Q: What chemical problem does this site pose for a nanobody?

A: The target is a type II toxin-antitoxin system RelE/ParE family toxin from Chloroflexota, possibly one domain of it. Its strands and loops set greasy and aromatic side chains beside polar and acidic ones, so a binder must cover hydrophobic surface without stranding charges or hydrogen-bonding groups. All structures and outcomes here come from computation, not measurement.

Q: The target sequence is: MTYSIKLSTSVTDSLKQLDKRLLQRVLKKIKWLSENFEKTKQVQLTGPYSGLYKYRIGNYRLIYSIDHTEKVIFVAYFAHRSDAYKKH

The starting nanobody, numbered sequentially like the target, is: QVQLQESGGGLVQAGGSLRLSCAASGITVSGKSLAWYRQTPGKQRERIAIIHPLGFTLYVDSVKGRFTISRDDAKNTMYLQMNSLIPEDTAVYYCNLQDEKGNGYEDFWGRGTQVTVSS

Here is the predicted structure of the unmutated complex.
């Protein structure tokens, strides 16, 4: 069963700022994550954010939580990898 | 031992407001997803609101605009502000915490608190 994707307003706004080629790459990777979620090991964050996960797309990271009941991936944050962990 | 304790339920007239609280002990809520569920007799428990660790929220359509889920990680507590209540909101309300275990997750549940909305 494929997981559905929900994006925060912050993530949606960040995606609108990307150039077209990068946006297409990011959307393709997000689609791949949703379709292959049960087949892959998710990378959990450590410390006070251990309920969150990260997914790398080039120099960027998605930070997300999992709704196991409804099979939803909640993407809370999308940022350059140098900044993503420090903000959250 | 993990415990989730709901409070703030009771009887209220239609149009009124209630605020539910869920205090956690034996586990920190920081970094975890928290949710409110409700159940009427003879029906399956339904999730009505969720708040993820970074504050992102989702609601079912029947409560959107009337209910607000929130968290206070410093107090290890979650809340549900319920406004503009209608008789259809009458149910037992449960708090839920999901603890991510790397290769799975574990659910924790409160014992529930009754909310009754009279017409």
């Amino acid at each position: 069963m494929t997981y559905s994707i929900k994006l925060s307003t912050s993530v949606t706004d960040s995606l609108k700022q990307l150039d077209k080629r990068l946006l297409q790459r990011v959307l393709k990777k997000i689609k791949w994550l949703s379709e292959n979620f049960e087949k892959t090991k998710q990378v959990q964050l450590t410390g006070p954010y251990s309920g969150l996960y990260k997914y790398r797309i080039g120099n960027y990271r998605l930070i997300y939580s999992i709704d196991h009941t409804e099979k939803v991936i909640f993407v809370a944050y999308f940022a350059h990898r140098s900044d993503a962990y420090k903000k959250h | 031992q993990v415990q989730l304790q709901e409070s703030g339920g009771g009887l209220v007239q239609a149009g009124g407001s209630l605020r539910l609280s869920c205090a956690a002990s034996g586990i920190t809520v920081s970094g975890k997803s928290l949710a409110w569920y409700r159940q009427t007799p003879g029906k399956q428990r339904e999730r009505i609101a969720i708040i993820h660790p970074l504050g992102f929220t989702l609601y079912v359509d029947s409560v959107k605009g009337r209910f607000t889920i929130s968290r206070d990680d410093a107090k290890n507590t979650m809340y549900l502000q319920m406004n503009s209540l209608i008789p259809e909101d009458t149910a037992v309300y449960y708090c839920n915490l999901q603890d991510e275990k790397g290769n799975g997750y574990e659910d924790f549940w409160g014992r529930g608190t009754q909310v009754t909305v009279s017409s």

Where do they meet?

A: In the binder's CDR2, P53 and L54 rest on target L52, while F56 and L58 cover target F74. In CDR3, E100 hydrogen-bonds to target Y53 and H68. Framework R47 forms a salt bridge with target D67. Each variant edits the parent sequence, the best binder so far.

Q: Quick sanity check on L58R, K101Y and Y105E: gain, loss, or wash?

A: A predicted loss. Binder L58 and Y105 lie against target F74 and H68, and K101 grazes target Q44; the variant has no reliable pose. Putting charges on aromatic contacts may be costly, but no edit is isolated.

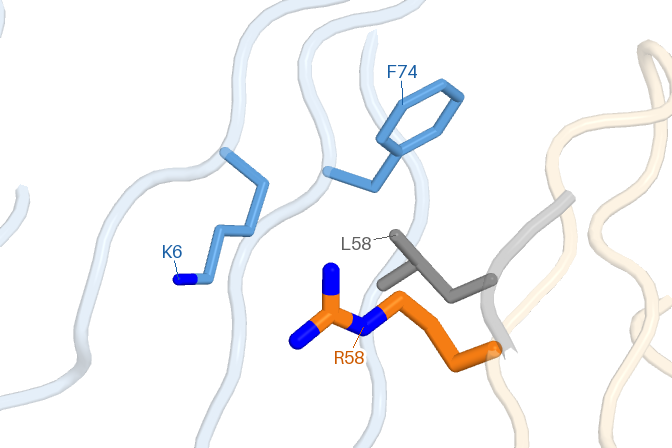
L58R near target K6 and F74, with the old side chain gray, the new one orange and target residues blue. Here and below, any dashes link polar atoms that lie close in one sampled model; the description keeps to bonds found in a majority of the models.

Q: Does E100H weaken or strengthen the association with the target?

A: It is predicted to do neither. Histidine keeps glutamate's packing on target G51 and Y53 but trades the hydrogen bonds to Y53 and H68 for a backbone bond to target Q44. Binder G31, G102 and N103 also gain hydrogen bonds. The exchange seems even, so E100 stays.

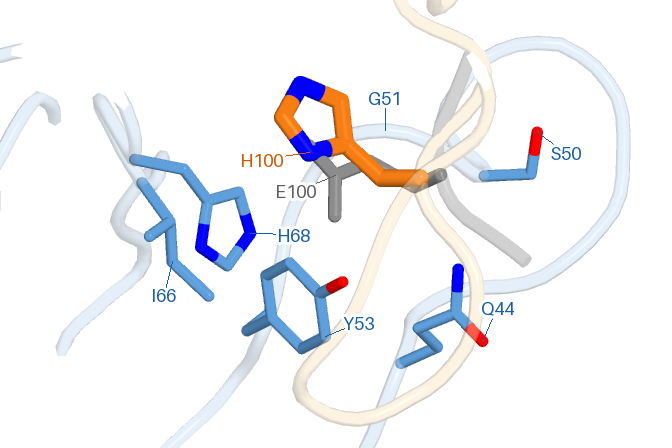
E100H among target Q44, G51, Y53 and H68.

Q: Is S30V with P53S and G102A worth pursuing for binding?

A: No, it is expected to bind worse. In the parent sequence, S30 in CDR1 brushes target P48, P53 sits on target L52, and G102's backbone bonds to target Q44. The variant's placement is uncertain. Losing proline's rigid, nonpolar ring is one possible cause.

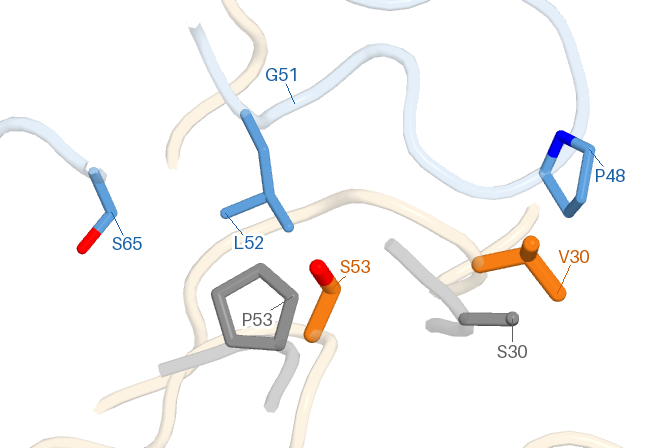
P53S and S30V near target P48, G51 and L52.

Q: Quick check on G102D: gain, loss, or wash?

A: A computed wash. Glycine's backbone bond to target Q44 disappears, and aspartate finds no lasting partner, suggesting that bond is dispensable. The parent sequence stands.

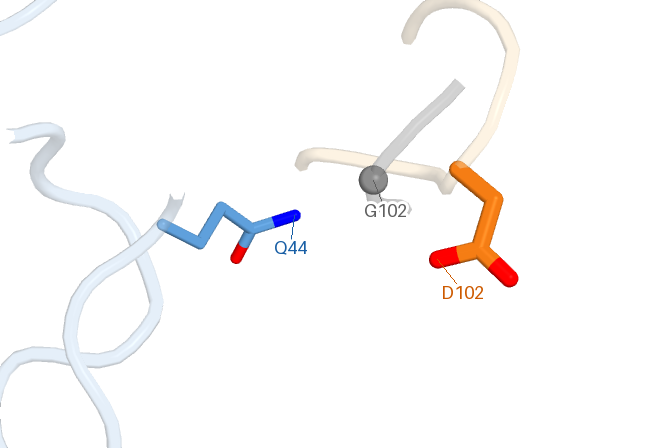
G102D beside target Q44.

Q: Do S30G, P53R and L58V weaken or strengthen the association?

A: They are predicted to weaken it, and no dependable pose emerges. Besides removing the serine near target P48, they replace the proline on target L52 with a long cation and shorten the leucine on target F74. Poorer hydrophobic cover could explain it.

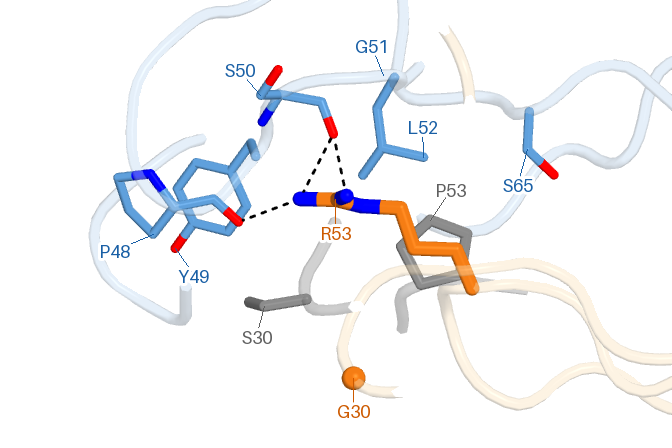
P53R and S30G near target P48, G51 and L52.

Q: Is E100R worth pursuing?

A: No, modelled binding is worse. Glutamate accepts hydrogen bonds between target Y53 and H68, whereas arginine is longer, positive and a donor. It may fit poorly, though the pose is too uncertain to show how.

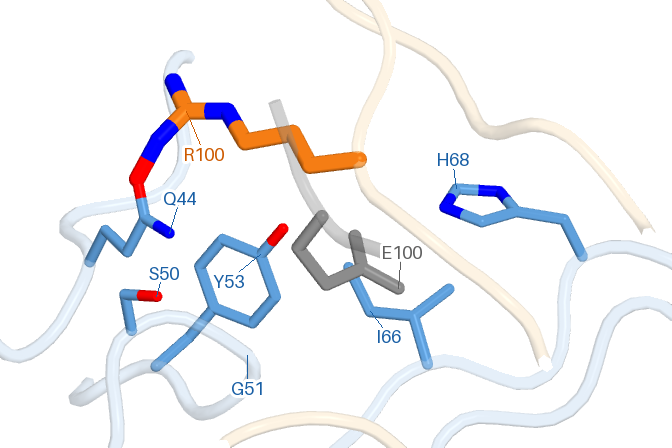
E100R among target Q44, Y53 and H68.

Q: And E100M: gain, loss, or wash?

A: A predicted loss, without a trustworthy pose. Methionine offers little hydrogen bonding to target Y53 or H68. Since histidine is tolerated and arginine is not, this position seems to favor polar side chains of moderate length.

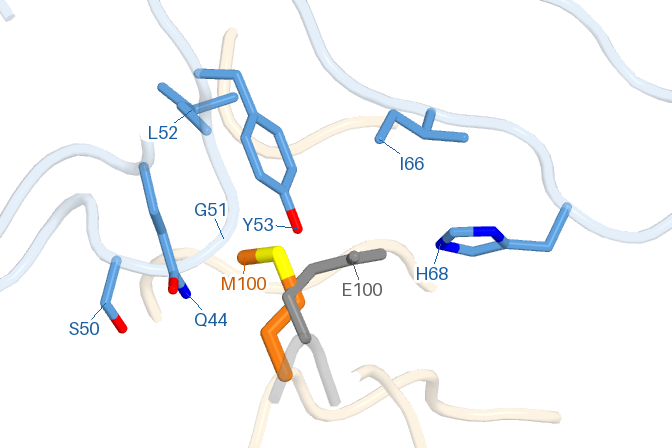
E100M laid onto the earlier pose, near target G51, Y53 and H68.

Q: Does L54G weaken or strengthen the association?

A: It strengthens it greatly in the predictions, and becomes the parent sequence. Glycine hardly reaches target L52, where leucine rested, but the binder shifts. Binder H52 gains a hydrogen bond to target D67, and L58 settles against target D67 and E70. Binder G31 loses its backbone bond to target G51, and E100 its packing on target G51 and Y53. Leucine's bulk probably keeps CDR2 from seating this way.

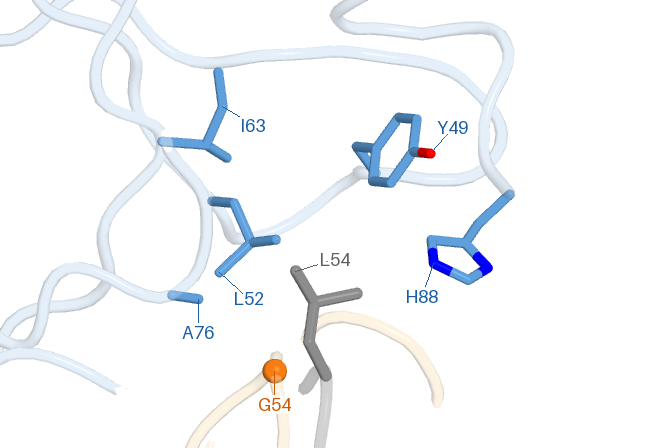
L54G near target Y49, L52 and A76.

Q: Is F56V with L58H and E100H worth pursuing?

A: No, it is expected to bind far worse and cannot be placed reliably. Binder F56 covers target F74, L58 lies along target D67 and E70, and E100 now only skims target Y53 and H68. With E100H neutral earlier, suspicion falls on the smaller valine or the more polar residue at 58.

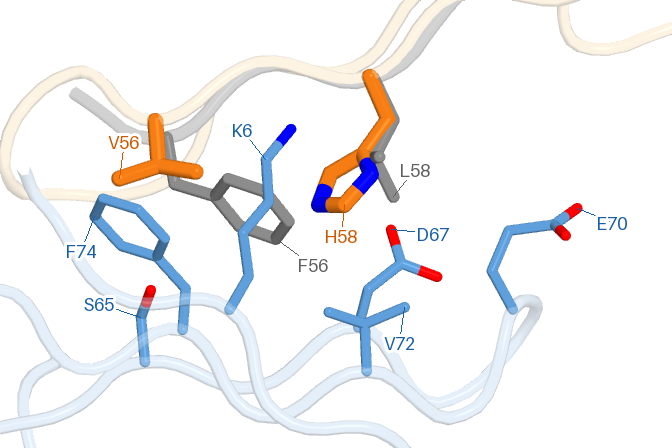
L58H and F56V laid onto the earlier pose, near target D67, E70 and F74.

Q: Quick check on P53E, F56D and L58I: gain, loss, or wash?

A: A large predicted loss, with no convincing pose. Acids replace the proline on target G51 and L52 and the phenylalanine on target F74, while isoleucine reshapes the contact with target D67 and E70. Burying carboxylates against nonpolar surface is a likely penalty, though the edits cannot be separated.

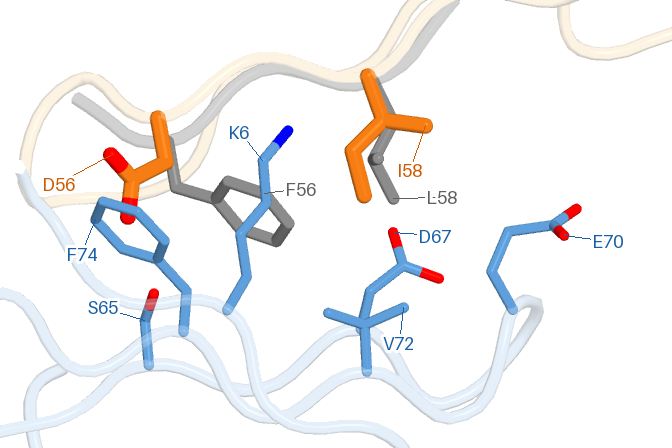
F56D and L58I laid onto the earlier pose, near target D67, E70 and F74.

Q: Do E100H and G102D together weaken or strengthen the association?

A: They strengthen the computed association, and both carry forward. Unlike the loosely engaged glutamate, H100 lies against target G51 and Y53 and bonds through its backbone to target Q44. D102 lightly touches target Q42, Q44 and Y53, where glycine had no steady contact, and binder K101 gains a backbone bond to target Y53. Each edit was neutral before L54G, so the benefit may come from the pairing or the shifted pose.

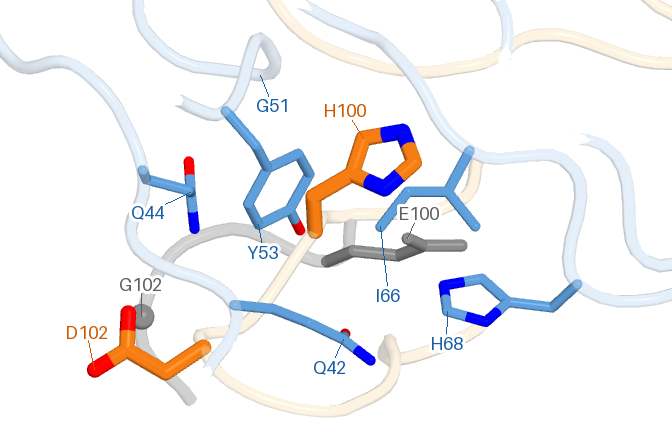
E100H and G102D near target Q42, Q44, G51 and Y53.

Q: Is I50L with F56P and H100K worth pursuing?

A: No, predicted binding is much worse, and the pose is unresolved. Binder I50 only grazes target D67, but F56 covers target F74 and A76, and H100 meets target G51 and Y53. Losing either aromatic ring could matter, and proline also constrains the CDR2 backbone.

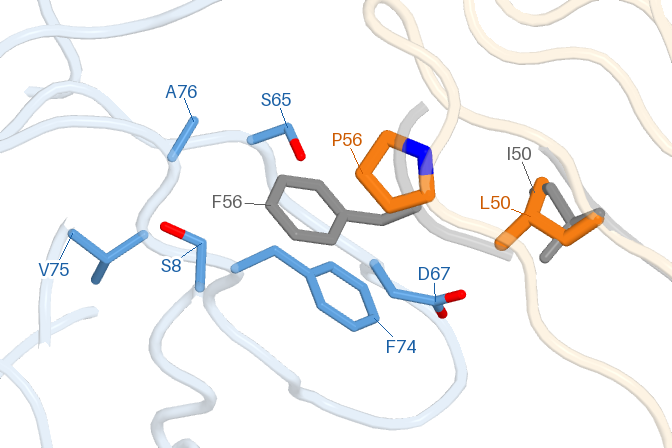
F56P and I50L laid onto the earlier pose, near target D67, F74 and A76.

Q: Quick check on N103T, G104T and Y105T: gain, loss, or wash?

A: A modelled loss. Binder N103 and G104 brush target Q42 and its surroundings, and Y105 rests on target H68; none of the threonines holds a contact. The binder moves, taking H52 and L58 off target F74, while F56 leaves target A76 and gains V72. These CDR3 residues may help position CDR2.

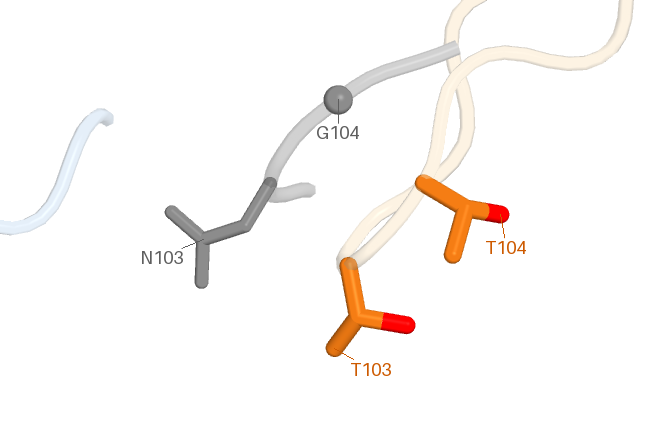
N103T and G104T with the old binder laid onto the new pose, and no target residue close enough to draw.

Q: Does G54Y weaken or strengthen the association?

A: It is predicted to weaken it sharply. Where glycine skims target L52, tyrosine reaches target A76, but binder P53 loses its packing on target L52 and its backbone bond to target S65. As with leucine, bulk here seems to obstruct the loop's fit.

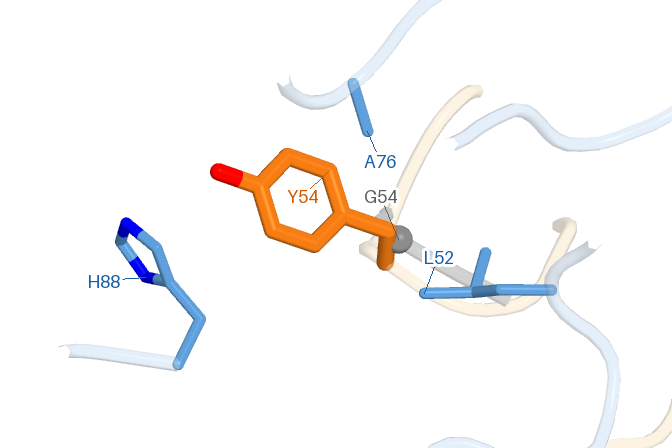
G54Y near target L52, A76 and H88.

Q: Is G55D with K101R and E106D worth pursuing?

A: Yes, it is expected to bind better, and becomes the parent sequence. Binder positions 55 and 106 lack steady target contacts before and after, and R101 keeps lysine's backbone bond to target Y53. Binder H100 gains a hydrogen bond to that tyrosine, which may help, but the contacts do not reveal which edit is responsible.

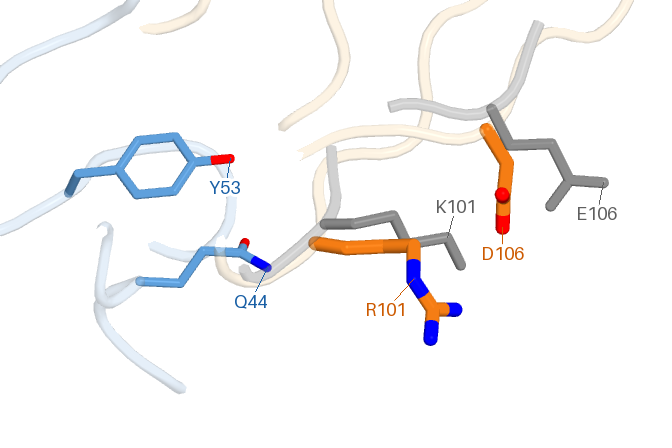
K101R and E106D near target Q44 and Y53.

Q: Quick check on G31P, L58R and Y105F: gain, loss, or wash?

A: A large computed loss, with no credible pose. Proline stiffens CDR1 beside target S50 and G51, arginine replaces the leucine spanning target D67, E70 and F74, and the ring on target H68 loses its hydroxyl. The nearby acids evidently do not rescue the variant, though arginine cannot be blamed alone.

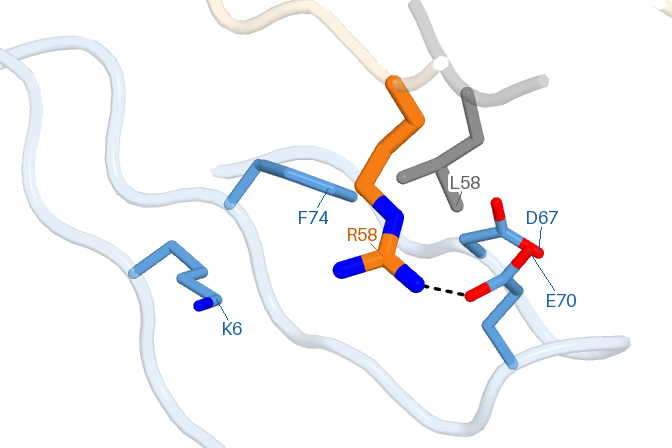
L58R near target K6, D67, E70 and F74.

Q: Which design comes out best overall?

A: The one carrying L54G, G55D, E100H, K101R, G102D and E106D, with a confidently modelled interface and far better predicted binding than the start.

Its sequence is: QVQLQESGGGLVQAGGSLRLSCAASGITVSGKSLAWYRQTPGKQRERIAIIHPGDFTLYVDSVKGRFTISRDDAKNTMYLQMNSLIPEDTAVYYCNLQDHRDNGYDDFWGRGTQVTVSS

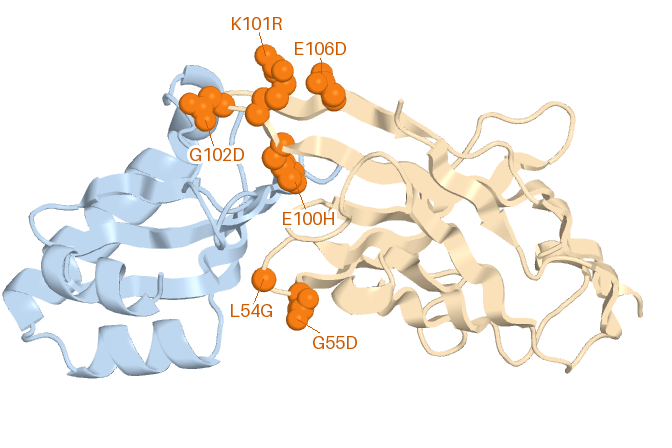
The final complex, with the target pale blue, the binder pale orange and side chains that differ from the start as orange spheres.

Q: What does this target want from a binder?

A: The predictions favor a close-fitting CDR2, with glycine at 54, proline at 53 against target G51 and L52, and aromatic F56 and aliphatic L58 over target F74. Binder R47 and H52 supply polar partners for target D67. In CDR3, they favor histidine at 100 against target Y53, hydrogen bonds from positions 100 to 103 to target Q42, Q44 and Y53, many through backbone, and tyrosine at 105 on target H68.

They disfavor bulk at binder position 54 and arginine or methionine at 100. Replacing binder P53, F56, L58 or Y105 also looks risky, especially with charged residues, although that evidence comes only from combined edits.